Reading a minibinder's interface with a URI domain protein

The surface this binder covers combines strands rich in isoleucine and aromatic side chains, neighbouring helices that carry charged and polar groups, and a C-terminal tail. It belongs to a predicted endonuclease containing a URI domain, from Bacteroidota. Every structure and binding outcome described here comes from computation, not from measurement.

Target sequence: MCYCYILYSESLDKYYIGHSCESLQERLRKHLSNHKGFTSKAKDWIIIYFENFNSKIEAYKREREIKAWKSKSKIQKLIGEINQIEHPDL

Starting binder, a helical protein of 87 residues: SGLKALRKIRREARRLVRKALKAYKKEKGAKAYIKKLAEQAEKIYDAIKASNLSEDIKQQAIQYFNAAFVIMSMMRYALRFKELAAQ

Predicted structure:
């Protein structure tokens, strides 16, 4: 299982788009512990969106697609408006 | 059995999300409280990974917590913008 995911930092008001075939929480911990790269600029990153893929290639294509938007508002539309959050059947 | 463990783990994920939703609806102090709930969820996630459950059961339990983490993250994200709009 691979993922395309979006991180948000409240302190920076920035989004980071990535992909991984690691579990989402392990990938997040690496972002929070790394000293290099874009995500090292904050310690408050949270995963606000993800999509599942069967292959790394498909996850990477989706990451590139979202990054190519170069648009904060399109990212916000993708993750949707949160007026009511219902608990999905877990 | 593994199914009993999986049902208990799902119930824990649901409990944390219900607490988060209750705080989210009240708004006052909700971001900080939901962050603490996410930290509790992270400890349970680590305990699942370290357990002697089969890998198939662990993967299913991890997916329940993936959902719980994102739901709580979306609540914190939404509260941030509600606070900005109120200023």
């Amino acid at each position: 299982m691979c993922y395309c995911y979006i991180l948000y930092s409240e302190s920076l008001d920035k989004y980071y788009i990535g992909h991984s075939c690691e579990s989402l929480q392990e990938r997040l911990r690496k972002h929070l512990s790394n000293h290099k790269g874009f995500t090292s600029k904050a310690k408050d990153w949270i995963i606000i969106y993800f999509e599942n893929f069967n292959s790394k290639i498909e996850a990477y294509k989706r990451e590139r697609e979202i990054k190519a938007w170069k648009s904060k508002s399109k990212i916000q539309k993708l993750i949707g408006e949160i007026n009511q959050i219902e608990h999905p059947d877990l | 059995s593994g199914l009993k463990a999986l049902r208990k783990i799902r119930r824990e994920a649901r409990r944390l999300v219900r607490k988060a939703l209750k705080a989210y609806k009240k708004e006052k102090g909700a971001k900080a409280y939901i962050k603490k709930l996410a930290e509790q969820a992270e400890k349970i996630y680590d305990a699942i990974k370290a357990s002697n459950l089969s890998e198939d059961i662990k993967q299913q339990a991890i997916q329940y917590f993936n959902a719980a983490f994102v739901i709580m993250s979306m609540m914190r994200y939404a509260l941030r913008f509600k606070e900005l709009a109120a200023q």

Each design alters the running best and is compared with it. Changes are always in the binder, and they carry forward only when the design ranks better.

What follows from A67I and S73G, both in helix 3? Binder A67 touches target L90, while S73 rests against target I46 and I48 and hydrogen bonds to the backbone of I47.

Prediction: The design ranks better than the start, and both changes stay. I67 meets target H87, G73 only grazes the three isoleucines, and binder Y45 and N66 gain hydrogen bonds to target E26 and S23, respectively. Other hydrogen bonds disappear, so a better overall fit may explain the gain, but neither change can be credited alone.

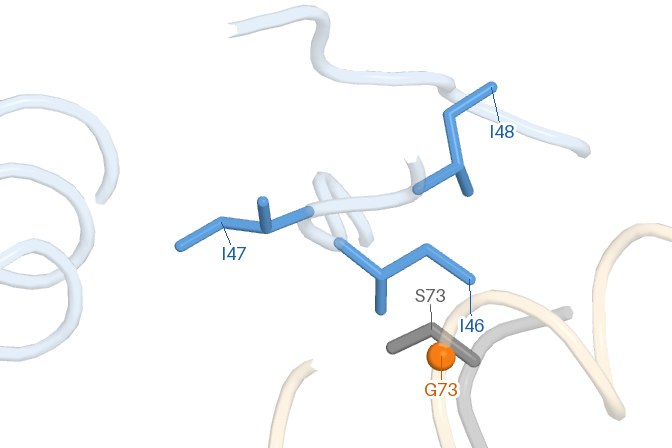
S73G beside target I46, I47 and I48, with the old side chain in gray, the new residue in orange and the target in blue. Each close-up shows one of several predicted models, with close polar atoms joined by dashes; the discussion ignores those that don't recur across predictions.

Does F81L matter, given that this helix 3 phenylalanine only brushes target Q76?

Prediction: It ranks higher and is kept. Leucine makes just glancing contact with target Y15 and Q76, so the contacts do not explain the gain.

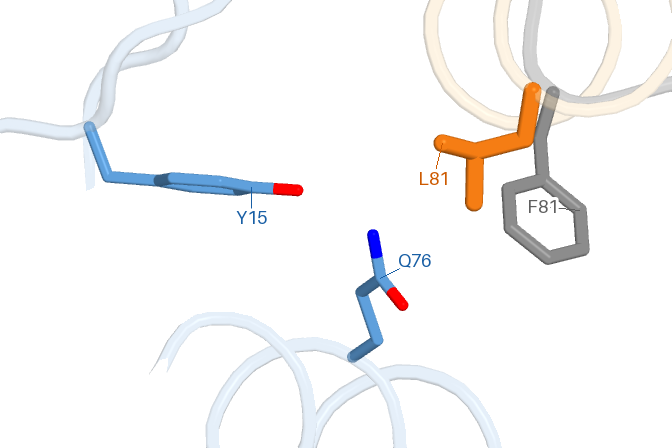
F81L with target Y15 and Q76.

How do Y77F and E83Y fare in helix 3? Binder Y77 nestles among target Y8, Y15, I48 and I79, hydrogen bonding to Y15, and E83 lies near the like charge of target E10.

Prediction: The pair ranks worse. F77 keeps the packing but lacks the hydroxyl for the hydrogen bond, and Y83 finds no steady partner. Binder N66 also loses its bond to target S23. Either change could be responsible.

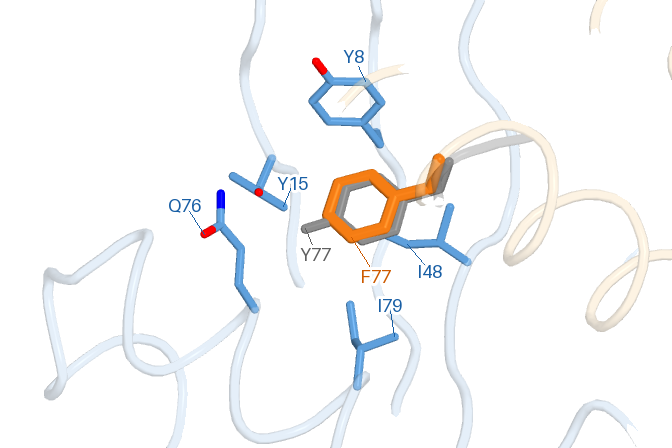
Y77F among target Y8, Y15, I48, Q76 and I79.

What does M74I do, putting a branched side chain where a helix 3 methionine leans on target I48?

Prediction: It is tolerated, ranking about the same, and M74 stays. Isoleucine touches target I48 and N83, while contacts gained along helix 3 may offset others lost from helix 2.

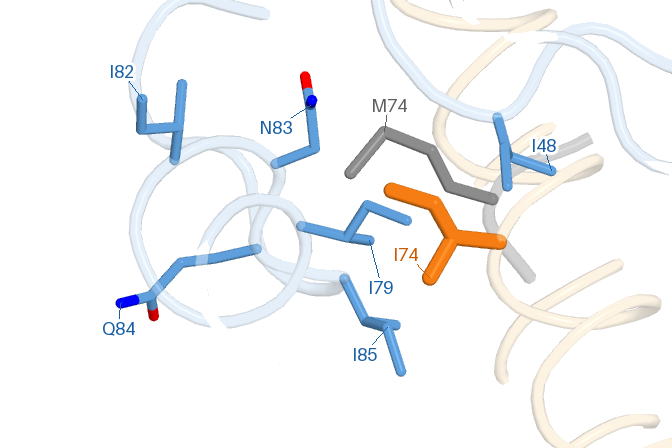
M74I with target I48, I79 and I82 through I85.

And K31Y with I67V? Binder K31, in helix 2, forms a salt bridge with target E10, and I67 lies against target H87 and L90.

Prediction: Computed affinity is lower. Y31 touches and hydrogen bonds to target E10, and V67 keeps the same neighbours. The cost may lie in the lost charge pairing, valine's smaller bulk, or both.

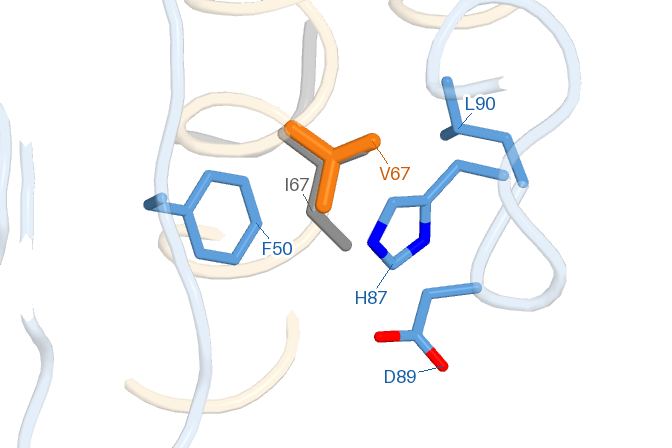
I67V with target F50, H87, D89 and L90.

What happens when M74R replaces the methionine on target I48 with a charged residue?

Prediction: The rank is essentially unchanged. Arginine contacts target I48 and I79, its long hydrocarbon stem plausibly standing in for methionine, much as isoleucine does.

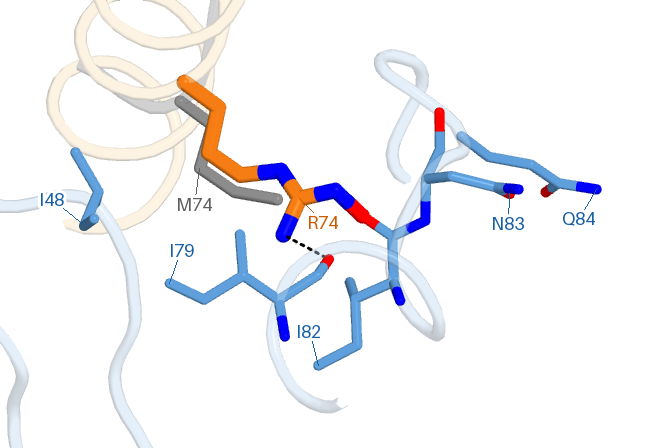
M74R with target I48, I79, I82, N83 and Q84.

How does N66H compare? This helix 3 asparagine hydrogen bonds to target S23 and the backbone of Q25.

Prediction: It ranks about level, so N66 remains. Histidine lies against target Y3, S23 and L24, bonding to S23 and the backbone of L24. Additional contacts need not raise predicted affinity.

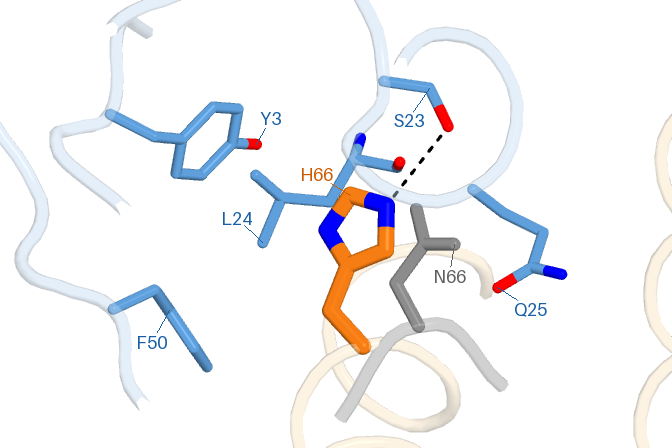
N66H with target Y3, S23, L24, Q25 and F50.

What about I71T and A78M in helix 3? Binder I71 touches target I85, whereas A78 has no steady target contact.

Prediction: The pair is advantageous and joins the running best. T71 still touches target I85 and adds a hydrogen bond to Q84, while M78 reaches target I79. In helix 1, binder A13 and L21 pick up target L90 and E86. Broader engagement of the target's C-terminal region is a likely reason, though each change's share is unknown.

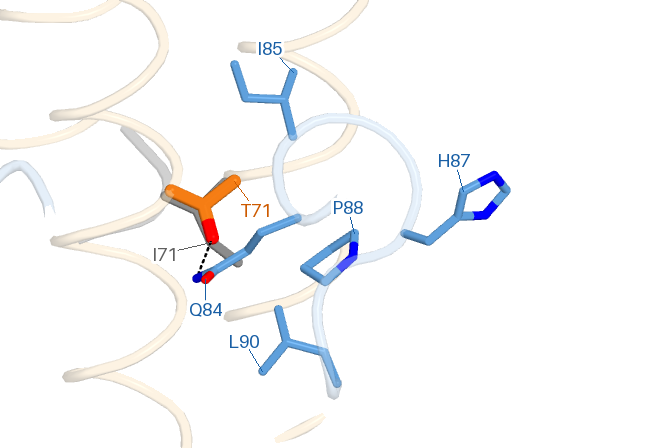
I71T with target Q84, I85, H87, P88 and L90.

What does Y77F do alone? The tyrosine still sits among target Y8, Y15, I48 and I79, bonded to Y15.

Prediction: The change is tolerated without improving the rank, and Y77 stays. Phenylalanine keeps the same neighbours, suggesting that the hydroxyl is dispensable. This points toward E83Y or the combination in the earlier pair, although the running best has since changed.

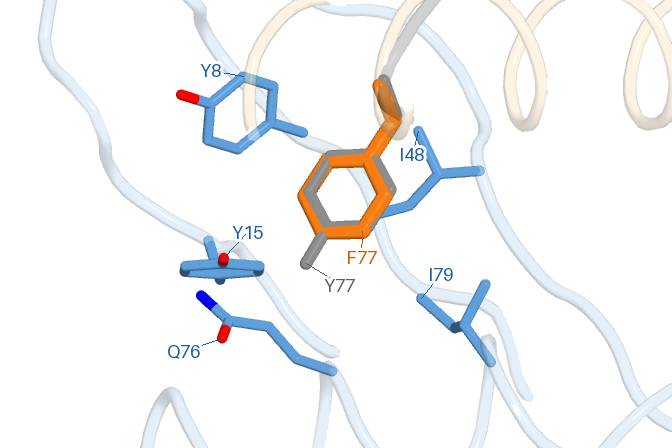
Y77F with target Y8, Y15, I48, Q76 and I79.

Where do I67K and Y77L lead? Binder I67 now touches target D89 and L90, and Y77 occupies its site by target Y8, Y15, I48 and I79.

Prediction: The design ranks far worse, and the binder shifts on the target. K67 merely skims target F50 and I82, L77 has no lasting contact, and binder A13 and R14 lose interactions with target L90. Removing the ring, charging a nonpolar position, or both may unseat helix 3.

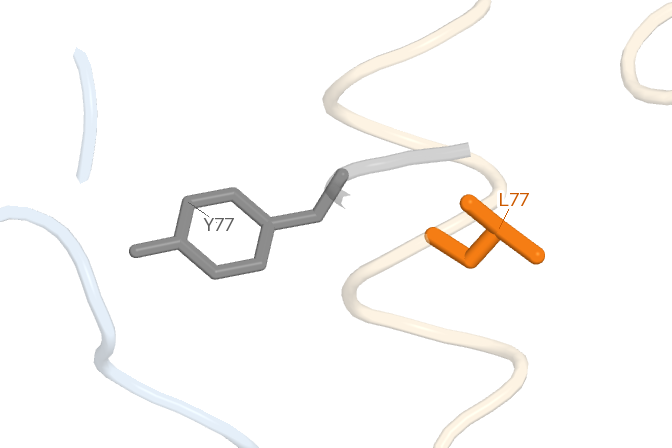
Y77L, with the old binder laid onto the new pose and no target residue close enough to draw.

What comes of L21R and K49E? Binder L21 touches target E86, while K49, in helix 2, pairs with target E26 near the like charge of R29.

Prediction: Together they are damaging. R21 gains a salt bridge to target E86 and a bond to the backbone of I85, but E49 has no steady partner, and binder R10, A13 and R14 lose interactions with target L90. Those losses may outweigh the new bridge.

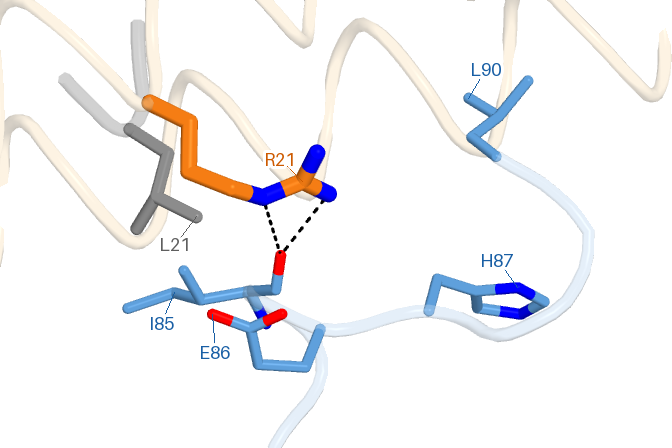
L21R with target I85, E86, H87 and L90.

How does K49H combine with Y77F? The lysine bridges to target E26, and the tyrosine bonds to target Y15 within its usual site.

Prediction: The rank holds about steady. H49 scarcely reaches target E26 and F77 retains the ring's packing, so neither the salt bridge nor the hydroxyl appears essential.

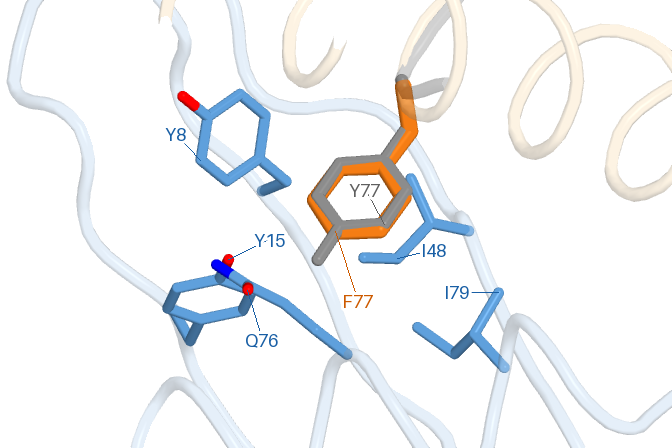
Y77F beside target Y8, Y15, I48, Q76 and I79.

What if F69S and T71W redistribute bulk along helix 3? Binder F69 rests on target Q25, and T71 bonds to target Q84 and touches I85.

Prediction: Modelled affinity is far lower. S69 hydrogen bonds to target Q25 and W71 meets target I85 and P88, but binder A13 and Y64 let go of target L90. Tryptophan may displace the tail, and serine may cover too little surface; the effects cannot be separated.

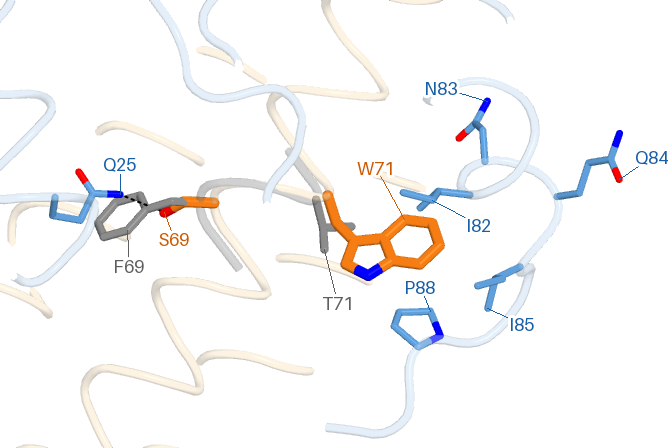
T71W and F69S with target Q25, I82 through I85, and P88.

What is the effect of R10M with E42G? Binder R10, in helix 1, touches target L90 and bonds to its backbone, and E42, in helix 2, forms a salt bridge with target R29.

Prediction: The design ranks far lower. M10 makes no stable contact and G42 hardly reaches target R29. Further interactions with target L90 vanish, as does the bridge from binder K31 to target E10. One or both charged residues probably help position the binder, and glycine may also loosen helix 2.

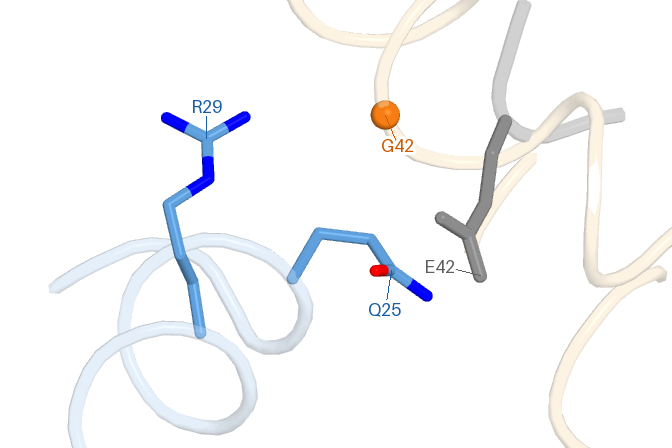
E42G with target Q25 and R29.

Do T71A and R80V alter the picture? Binder T71 engages target Q84 and I85, while R80, also in helix 3, touches target Y8 and forms a salt bridge with E10.

Prediction: The pair ranks about the same and is not adopted. A71 still touches target I85, and V80 touches target Y8 and E10. Packing seems sufficient here, which cautions against crediting the earlier gain to threonine's hydrogen bond.

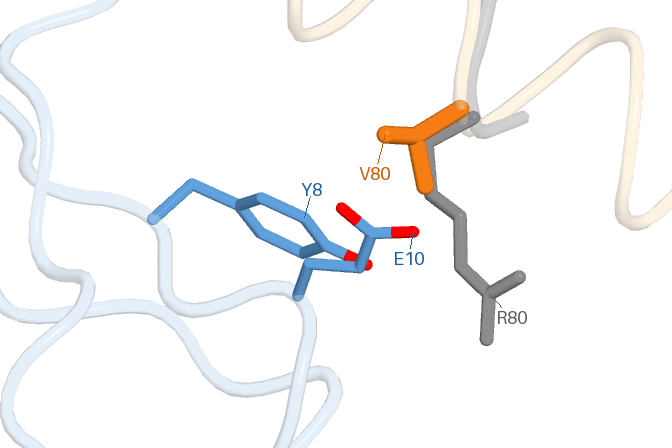
R80V with target Y8 and E10.

How do N66L and F69M fare, where binder N66 touches target L24 and F69 touches target Q25?

Prediction: The design ranks worse, and the binder sits differently. Neither new side chain keeps a steady contact, suggesting that the polar residue, the ring, or both help seat helix 3.

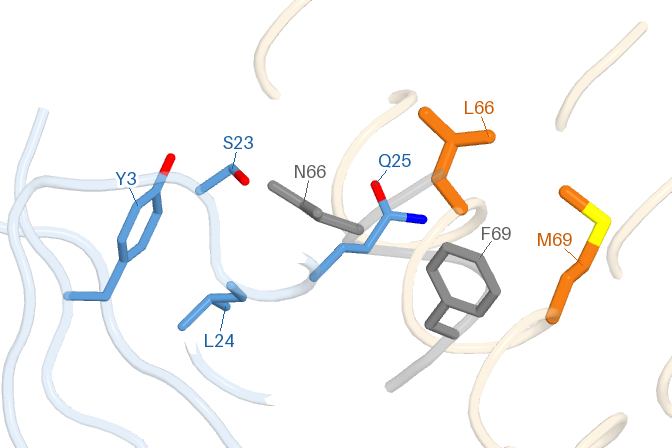
N66L and F69M with target Y3, S23, L24 and Q25.

The best design overall carries A67I, I71T, S73G, A78M and F81L. It ranks far better than the start, and its interface is predicted with confidence.

Final sequence: SGLKALRKIRREARRLVRKALKAYKKEKGAKAYIKKLAEQAEKIYDAIKASNLSEDIKQQAIQYFNIAFVTMGMMRYMLRLKELAAQ

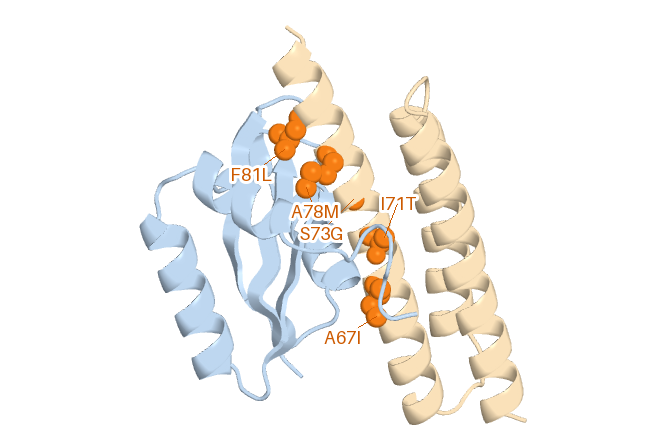
The whole final complex, with the target in pale blue, the binder in pale orange and side chains that differ from the start as orange spheres.

The predictions favor a largely nonpolar helix 3, with binder V70 and M74 on the target's strands and an aromatic ring at 77 beside target Y8 and Y15. Tyrosine and phenylalanine both serve there, and position 74 also accepts isoleucine or arginine. Leucine is preferred to phenylalanine at 81, while I67 with G73, and T71 with M78, are favored as pairs. Around this core, binder R10 and R14 hold target L90, K31 and E42 pair with target E10 and R29, and N66 and F69 cover target L24 and Q25.

The warnings all come from paired changes, so they are tentative for any one position. The predictions disfavor lysine at 67 with leucine at 77, a bulky 71 with a small 69, and removal of R10 and E42 together. Both designs that give up the ring at 69 rank lower, and all the largest drops involve lost contact with target L90.